User: How can an antibody grip a mostly helical surface where charged side chains and polar amides lie beside small hydrophobic patches? The target is a DsrE/DsrF-like family protein from Thermodesulfobacteriales, and the binder is an antibody Fv.

Target sequence: MALKLLLHVPDAARYKVALNMGINFLKTRKEGETLTARVLVNAQGITVLLEDDSQADEKRKLFMELGGEIYFCENAMKAFDVPKEKVPAGCFTVPAGIRALVEWQEEGFRYVRA

Starting VH and VL: VH: QVQLVQSGAEVKKPGASVKVSCKASGYTSTDYFMHWVRQAPGQGLEWMGTIYVEEGTTNYAQKFQGRVSMTRDTSTSTVYMELSSLRYEDTAVYYCAREDFDIDEEDEDDFPFALKYWGQGTLVTVSS VL: QSVLTQPASVSGSPGQSITISCTGTSSDVGHIFFVSWYQQHPGKAPKLMIYETDERPSGVSSRFSGSKSGNTASLTISGLQAEDEADYYCFSLAGRRSNVFGGGTKLTVL

The two are predicted to dock like this:
């Protein structure tokens, strides 16, 4: 069985909660089951890249270690003057977050706004 | 307040099985992980596995894979741990311990990635 | 397999501060992300003292604090009291490994 989770973070205050949700989802994996989890950060949520938050960093690393993927919206980064070098190693960007959200739902991802 | 009450002490022979129960009381949801942790006499804590109670999803420590089975009965708020093919070294106190699943950091009763509520322990003695 | 290494014992006098370490030391150990700490008095179930590395549940004395540097977590007990004499365990989700406890530390108050 394969389950695909899409966590949407348009608000920086919900970033750590989204990571917790993703971590717990991945922890429910049954033997032989495939779980895919993506976090998409856009809008004001992008300002997490400007914060010095060691708890968020540890949650991000754990989520990625469990196989989770994190995507940052490039249009949001531009709007909030977030330099590309602020994107953590192993994370991704997409040109337009809103388009990615639609495309991934067409691929079978289930949308959850964090 | 959540309380975890376990079944009573057991004496078993080598090769038998034991099934320990852990009943949650108080206001409880099924959105949590129940962990099982054992402690042999004079030894430290050993993690055995966990069950996500809502779905019945299990994850066992490799050492116990093939010998342990964790199940739940949501109608009675009870979780079970069964250990088979018992050996003398399985003599221990067996604890259930709860980890909350839904982690909204604004809820003071939720302690993410931690075992807040513990049962009283169940002594299992394996003896001829 | 992940292995969390704690000292077997530590001791201190009343009023002093002590620190108990918890380290992922084997080459098979990944990054230690979050640590919780448990106090266990003889014959009793463990009690949660610290979660998420440095957070304290309500009802736990502010004399208990946690921290982490690199792959070593620490529990610090200030103003040591006789009732702090107990066994202490760290517990961690070690990446792709199962949850793991440290070996335990016996604290003696002299």
């Amino acid at each position: 069985m394969a389950l695909k989770l899409l966590l949407h973070v348009p608000d920086a205050a919900r970033y750590k909660v989204a990571l917790n949700m993703g971590i717990n989802f991945l922890k429910t994996r049954k033997e032989g089951e495939t779980l895919t989890a993506r976090v998409l950060v856009n809008a004001q949520g992008i300002t997490v890249l400007l914060e010095d938050d060691s708890q968020a960093d540890e949650k991000r690393k754990l989520f990625m270690e469990l196989g989770g993927e994190i995507y940052f919206c490039e249009n949001a980064m531009k709007a909030f003057d977030v330099p590309k070098e602020k994107v953590p190693a192993g994370c991704f960007t997409v040109p337009a977050g809103i388009r990615a959200l639609v495309e991934w739902q067409e691929e079978g991802f289930r949308y959850v706004r964090a | 307040q959540v309380q975890l009450v376990q079944s009573g002490a057991e004496v078993k022979k080598p090769g038998a099985s034991v099934k320990v129960s852990c009943k949650a009381s108080g206001y409880t949801s099924t959105d949590y992980f129940m962990h099982w942790v054992r402690q042999a006499p004079g030894q430290g804590l050993e993690w055995m596995g966990t069950i996500y109670v809502e779905e019945g999803t299990t994850n066992y420590a490799q050492k116990f894979q093939g010998r342990v089975s964790m199940t739940r009965d949501t109608s009675t708020s009870t979780v079970y741990m069964e250990l088979s093919s018992l050996r003398y070294e399985d003599t221990a106190v067996y604890y259930c311990a709860r980890e909350d699943f839904d982690i909204d950091e604004e809820d003071e009763d939720d302690f993410p990635f931690a075992l807040k509520y513990w049962g009283q322990g169940t002594l299992v003695t394996v003896s001829s | 397999q992940s292995v969390l290494t704690q000292p077997a014992s530590v001791s201190g006098s009343p009023g002093q501060s002590i620190t108990i370490s918890c380290t992922g030391t084997s080459s098979d150990v990944g990054h230690i992300f979050f640590v919780s700490w448990y106090q266990q008095h003889p014959g009793k179930a463990p009690k949660l003292m610290i979660y998420e590395t440095d957070e304290r549940p309500s009802g736990v004395s502010s004399r208990f604090s946690g921290s982490k540097s690199g792959n070593t977590a620490s529990l610090t007990i200030s103003g040591l009291q006789a009732e702090d004499e107990a066994d202490y365990y760290c517990f961690s989700l070690a990446g792709r490994r199962s949850n793991v406890f440290g070996g335990g530390t016996k604290l003696t108050v002299l």

Model: It has to cover the hydrophobic patches while giving partners to the polar groups it takes out of water. All structures and binding effects here are predicted by computation, not measured. Each design is compared with the template, the best design so far. Numbering is sequential along each chain, rather than by an antibody scheme, and binder residues are marked VH or VL.

User: What happens with VH tyrosine 52 to arginine plus VH isoleucine 103 to tryptophan?

Model: Computed binding goes down sharply. In the template, VH Tyr52 in CDR-H2 rests against target Thr28, and VH Ile103 in CDR-H3 against target Asn20. The edited design has no reliable placement on the target, so its contacts are unknown. Added charge or bulk could be responsible. The template stays.

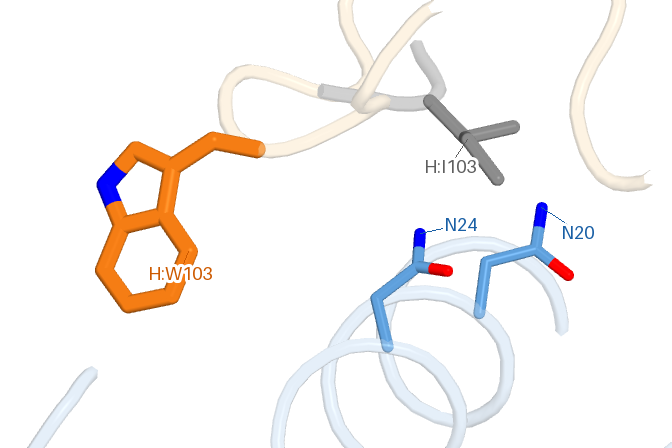
VH isoleucine 103 to tryptophan near target Asn20 and Asn24, overlaid on the template's pose, with the old side chain gray, the new one orange and target residues blue. The close-ups each come from a single predicted structure, whose polar contacts are dashed; only those that persist from model to model count as bonds in the text.

User: And VH glutamate 105 to methionine with VH phenylalanine 113 to tyrosine, both in CDR-H3?

Model: This is expected to be a much weaker binder, and the template stands. VH Glu105 hydrogen-bonds to target Asn20 and forms a salt bridge with Lys59, which methionine cannot reproduce. VH Phe113 lies against target Asn20 and Ile23, where a hydroxyl might be awkward. Again the modelled arrangement is uncertain, and neither edit can be singled out.

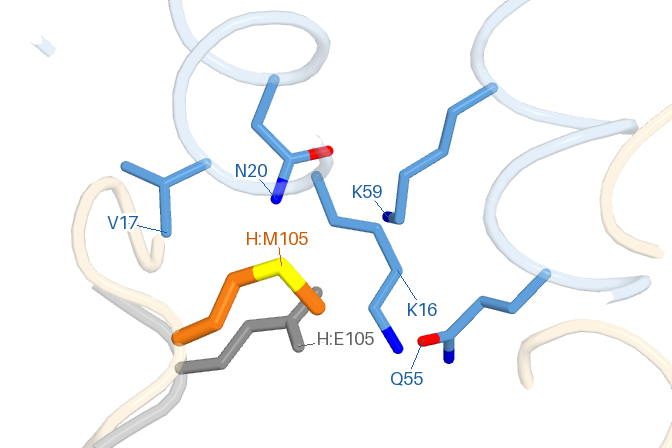
VH glutamate 105 to methionine, with target Val17, Asn20 and Lys59.

User: What about VL phenylalanine 34 to leucine, in CDR-L1?

Model: The predicted effect is positive, and this becomes the template. Phenylalanine touches target Glu58, Lys59 and Leu62. Leucine gives up Leu62 but adds a hydrogen bond from its backbone to Glu58. VL Thr53 also gains a hydrogen bond to Glu58, and VL Lys68 packs against it, although VH Glu105 loses its salt bridge. The smaller side chain may let VL settle around Glu58.

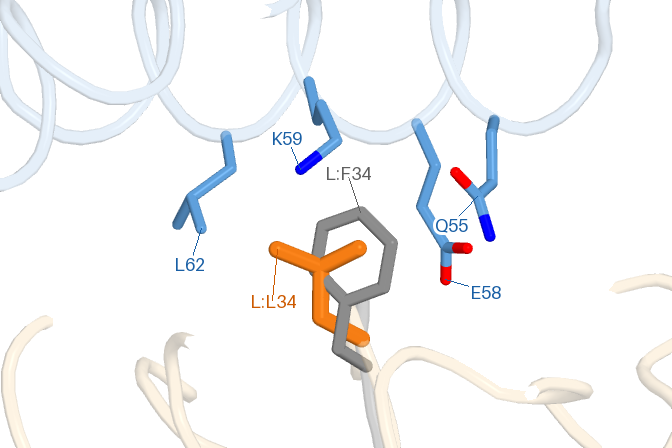
VL phenylalanine 34 to leucine, with target Glu58, Lys59 and Leu62.

User: How does VH proline 112 to isoleucine fare?

Model: It is predicted to destabilize the complex greatly and is dropped. This CDR-H3 proline has no lasting target contact, whereas isoleucine reaches target Asn20, so the contacts don't explain the loss. Proline restricts the backbone and may hold this long loop in shape.

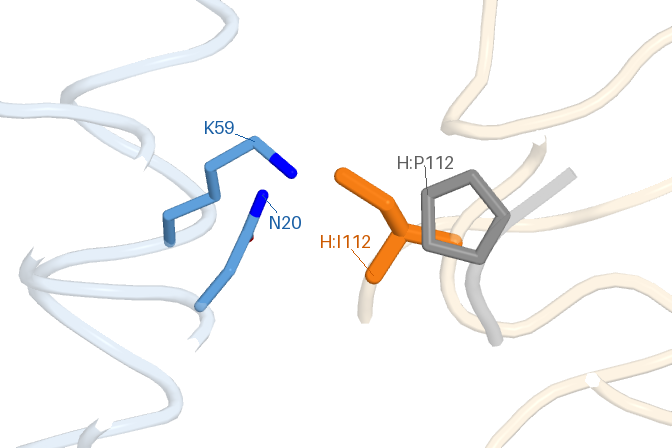
VH proline 112 to isoleucine, with target Asn20 and Lys59.

User: What of VH isoleucine 103 to valine together with VH phenylalanine 113 to serine?

Model: Computed binding falls a long way, so neither is kept. VH Ile103 packs against target Met21 in this template, while valine only grazes Val17 and Asn20. Serine loses the ring's contact with target Asn20 and Ile23 and just brushes Lys27. Shrinking both probably leaves gaps that a new hydrogen bond from VL Glu52 to target Gln55 cannot offset.

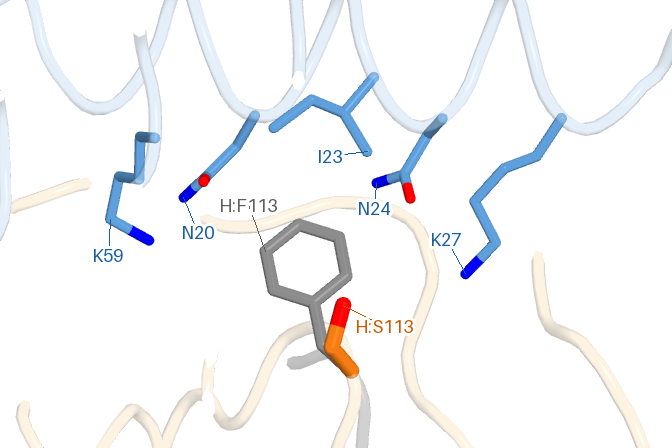
VH phenylalanine 113 to serine, with target Asn20, Ile23 and Lys27.

User: And VL arginine 97 to glycine, in CDR-L3?

Model: The predicted effect is about neutral, leaving the template unchanged. Arginine lies against target Leu66 and hydrogen-bonds to its backbone, but also sits near the like charge of target Arg29. Glycine makes no sustained contact, so lost attraction and relieved repulsion may cancel.

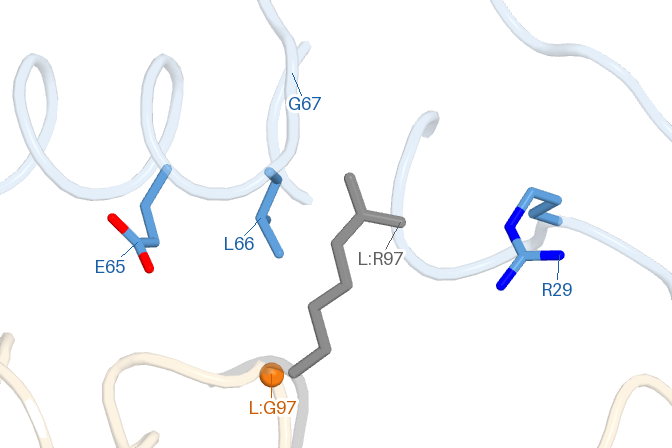
VL arginine 97 to glycine, with target Arg29 and Leu66.

User: What does VL arginine 96 to leucine do?

Model: It is predicted to stabilize the complex and is carried forward. Arginine only skims target Glu65, whereas leucine packs against Leu66. Covering that hydrophobic side chain seems worth more than a loosely placed charge, even though VH Thr57 loses a hydrogen bond to the backbone of target Thr28.

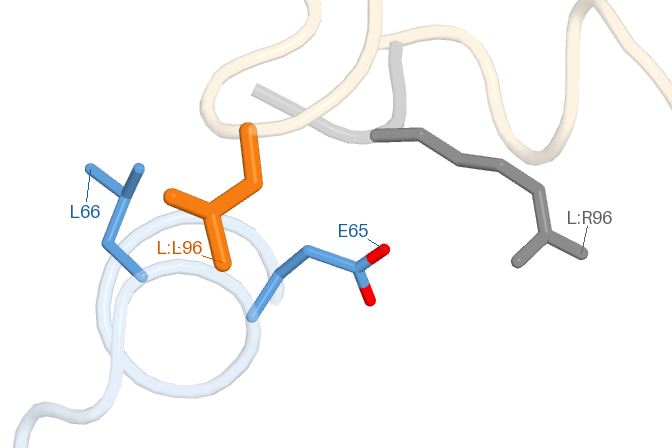
VL arginine 96 to leucine, with target Glu65 and Leu66.

User: How about VH phenylalanine 101 to leucine, in CDR-H3?

Model: The design is expected to be a weaker binder and is set aside. Both side chains rest on target Asn24, but a flat ring may cover the amide better. Elsewhere, VH Glu105 and VL Thr53 gain packing, while VL Lys68 loses its salt bridge to target Glu58 and VL Leu96 leaves Leu66, suggesting a shift across the interface.

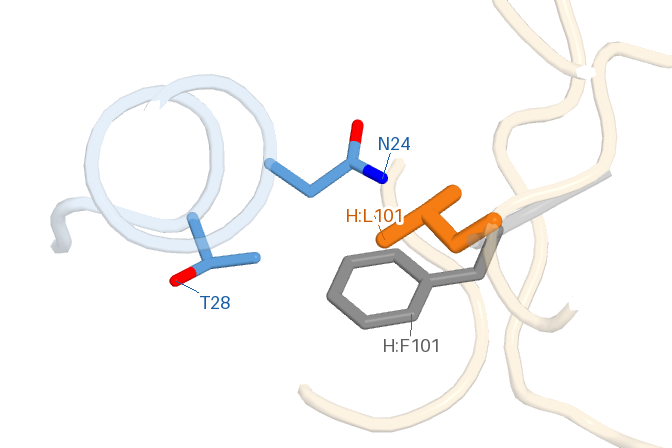
VH phenylalanine 101 to leucine, with target Asn24 and Thr28.

User: What comes of VH threonine 57 to isoleucine with VH aspartate 107 to glutamate?

Model: Computed binding goes up, and both edits enter the template. In CDR-H2, threonine packs against target Lys30, while isoleucine also covers Thr28, plausibly fitting their nonpolar portions. VH position 107, in CDR-H3, has no persistent contact in either form. The visible change is at 57, but the pair's contributions cannot be separated.

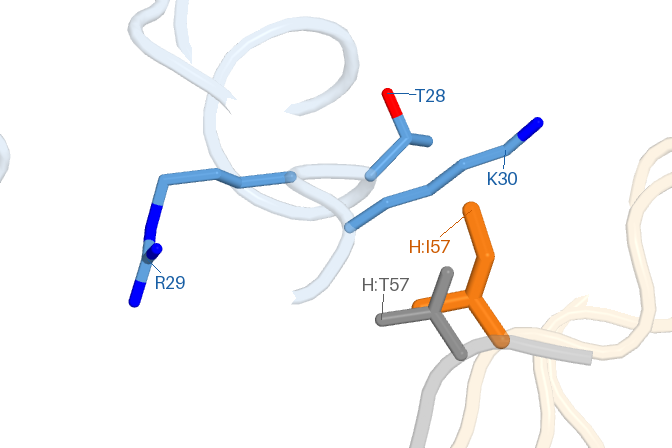
VH threonine 57 to isoleucine, with target Thr28 and Lys30.

User: And VL phenylalanine 33 to arginine, in CDR-L1?

Model: The predicted effect is strongly negative, so phenylalanine stays. Its ring spans target Lys61, Leu62 and Glu65. Arginine keeps Leu62 and forms a salt bridge with Glu65, but loses Lys61. VL Leu96 gains contact with target Lys27, while VH Phe113 comes off Asn24. An exposed ion pair competes with water and probably cannot replace broad aromatic packing.

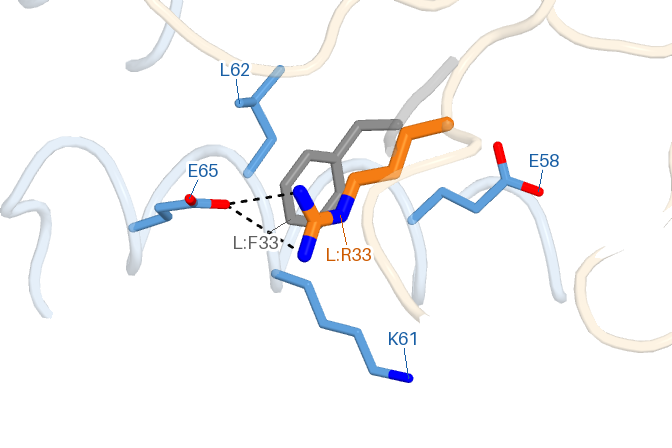
VL phenylalanine 33 to arginine, with target Lys61, Leu62 and Glu65.

User: What about VH isoleucine 57 to lysine plus VH phenylalanine 101 to serine?

Model: This is expected to be a far weaker binder and is not adopted. Lysine trades isoleucine's contact with target Thr28 for Arg29 and stays on Lys30, putting positive charge among positive charges. Serine hardly reaches target Asn24, which the ring covers, and VH Phe113 also loses Asn24. Either edit could contribute.

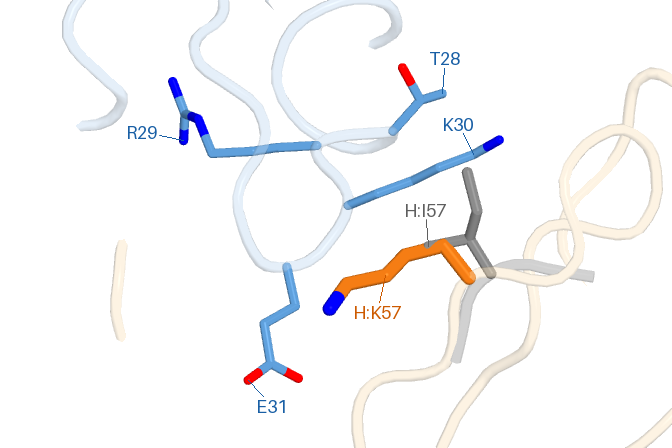
VH isoleucine 57 to lysine, with target Thr28, Arg29 and Lys30.

User: How do VH isoleucine 103 to glutamate and VL glutamate 55 to aspartate fare?

Model: Together they are predicted to stabilize the complex, giving a new template. VH Ile103 has by now no stable contact. Glutamate packs along target Asn20, Met21 and Asn24, hydrogen-bonding to Asn24 and, through its backbone, to Asn20. VH Glu105 gains a hydrogen bond to Asn20 too, though VH Phe113 leaves Asn24. In CDR-L2, either acid at VL 55 hydrogen-bonds to target Gln55. Pairing with the amides likely helps, but this design doesn't isolate that effect.

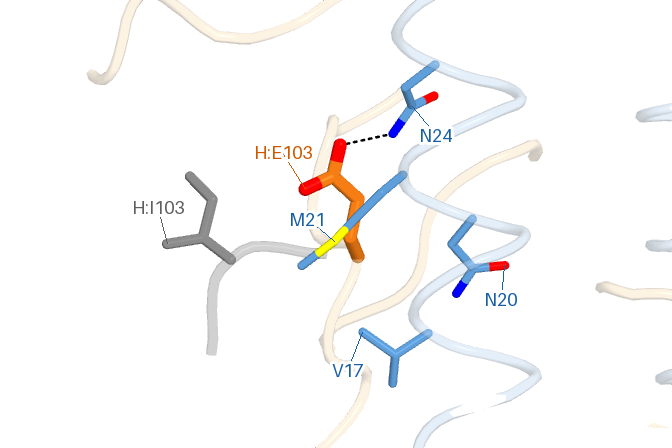
VH isoleucine 103 to glutamate near target Asn20, Met21 and Asn24, with the previous binder overlaid on the new pose.

User: And VL leucine 96 to arginine?

Model: Computed binding goes down, so leucine remains. Leucine's packing on target Leu66 disappears, and arginine finds no steady partner. VH Asp104 also loses its salt bridge to target Arg14, and VH Glu105 exchanges its bonds to Asn20 and Lys59 for packing on Val17. This agrees with the earlier comparison at this position.

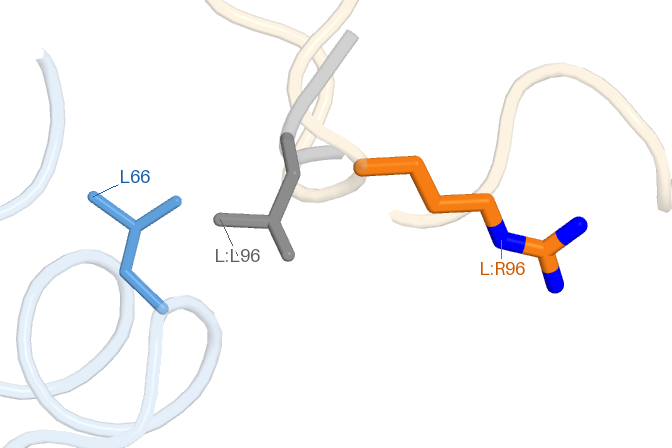
VL leucine 96 to arginine, with target Leu66.

User: What does VH glutamate 103 to aspartate do?

Model: It is predicted to destabilize the complex severely and is not kept. Aspartate has the same charge but is a carbon shorter, and it holds none of the contacts with target Asn20, Met21 and Asn24. VH Asp104 loses target Arg14, and VH Glu105 pairs with Arg14 instead of Asn20 and Lys59. Glutamate's reach apparently helps position this stretch of the loop.

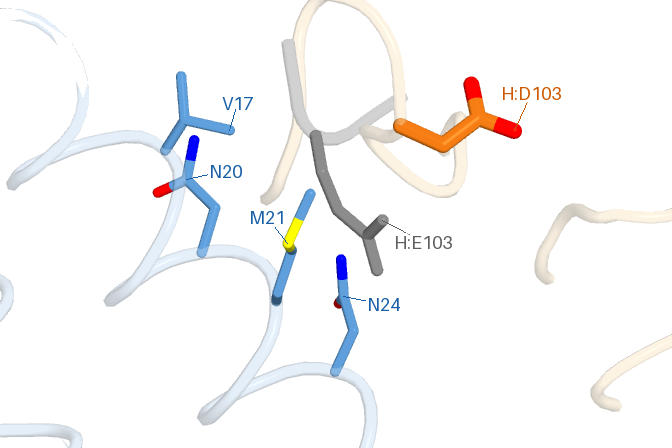
VH glutamate 103 to aspartate, with target Asn20, Met21 and Asn24.

User: Which design is best overall?

Model: The one carrying VH Ile57, Glu103 and Glu107 with VL Leu34, Asp55 and Leu96. It is expected to be a much stronger binder than the start, and its interface is modelled with confidence.

Final VH and VL: VH: QVQLVQSGAEVKKPGASVKVSCKASGYTSTDYFMHWVRQAPGQGLEWMGTIYVEEGITNYAQKFQGRVSMTRDTSTSTVYMELSSLRYEDTAVYYCAREDFDEDEEEEDDFPFALKYWGQGTLVTVSS VL: QSVLTQPASVSGSPGQSITISCTGTSSDVGHIFLVSWYQQHPGKAPKLMIYETDDRPSGVSSRFSGSKSGNTASLTISGLQAEDEADYYCFSLAGLRSNVFGGGTKLTVL

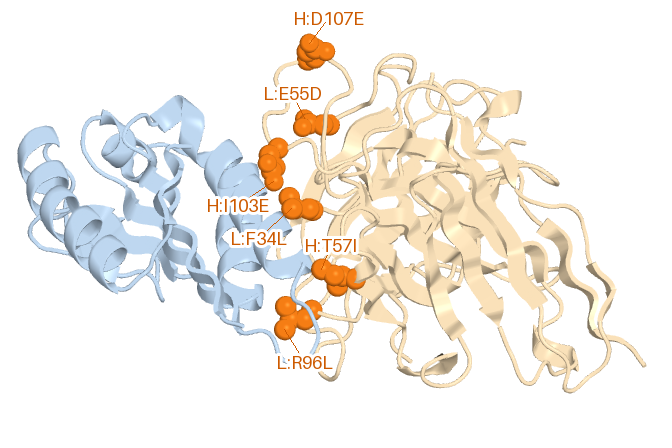
The final complex, with the target pale blue, the binder pale orange and side chains that differ from the start as orange spheres.

User: What does this target want from a binder?

Model: The predictions favor an acidic CDR-H3 with the right reach. VH Glu103 meets target Asn20 and Asn24, VH Asp104 and Glu106 pair with Arg14, VH Glu105 with Lys59, and VH Glu99 with Lys27, though several of these are not tested individually. Around target Gln55 and Glu58, the model shows polar partners from CDR-L2 and VL Lys68.

For packing, they favor rings at VH 101 over target Asn24 and at VL 33 over Leu62, and leucines at VL 34 beside Glu58 and VL 96 against Leu66. With evidence only from paired edits, they also favor VH Tyr52 and Ile57 around target Thr28, and VH Phe113 against Ile23.

They argue against swapping these packing residues for positive charges, shortening VH Glu103, or replacing VH Pro112 with isoleucine merely to add a contact.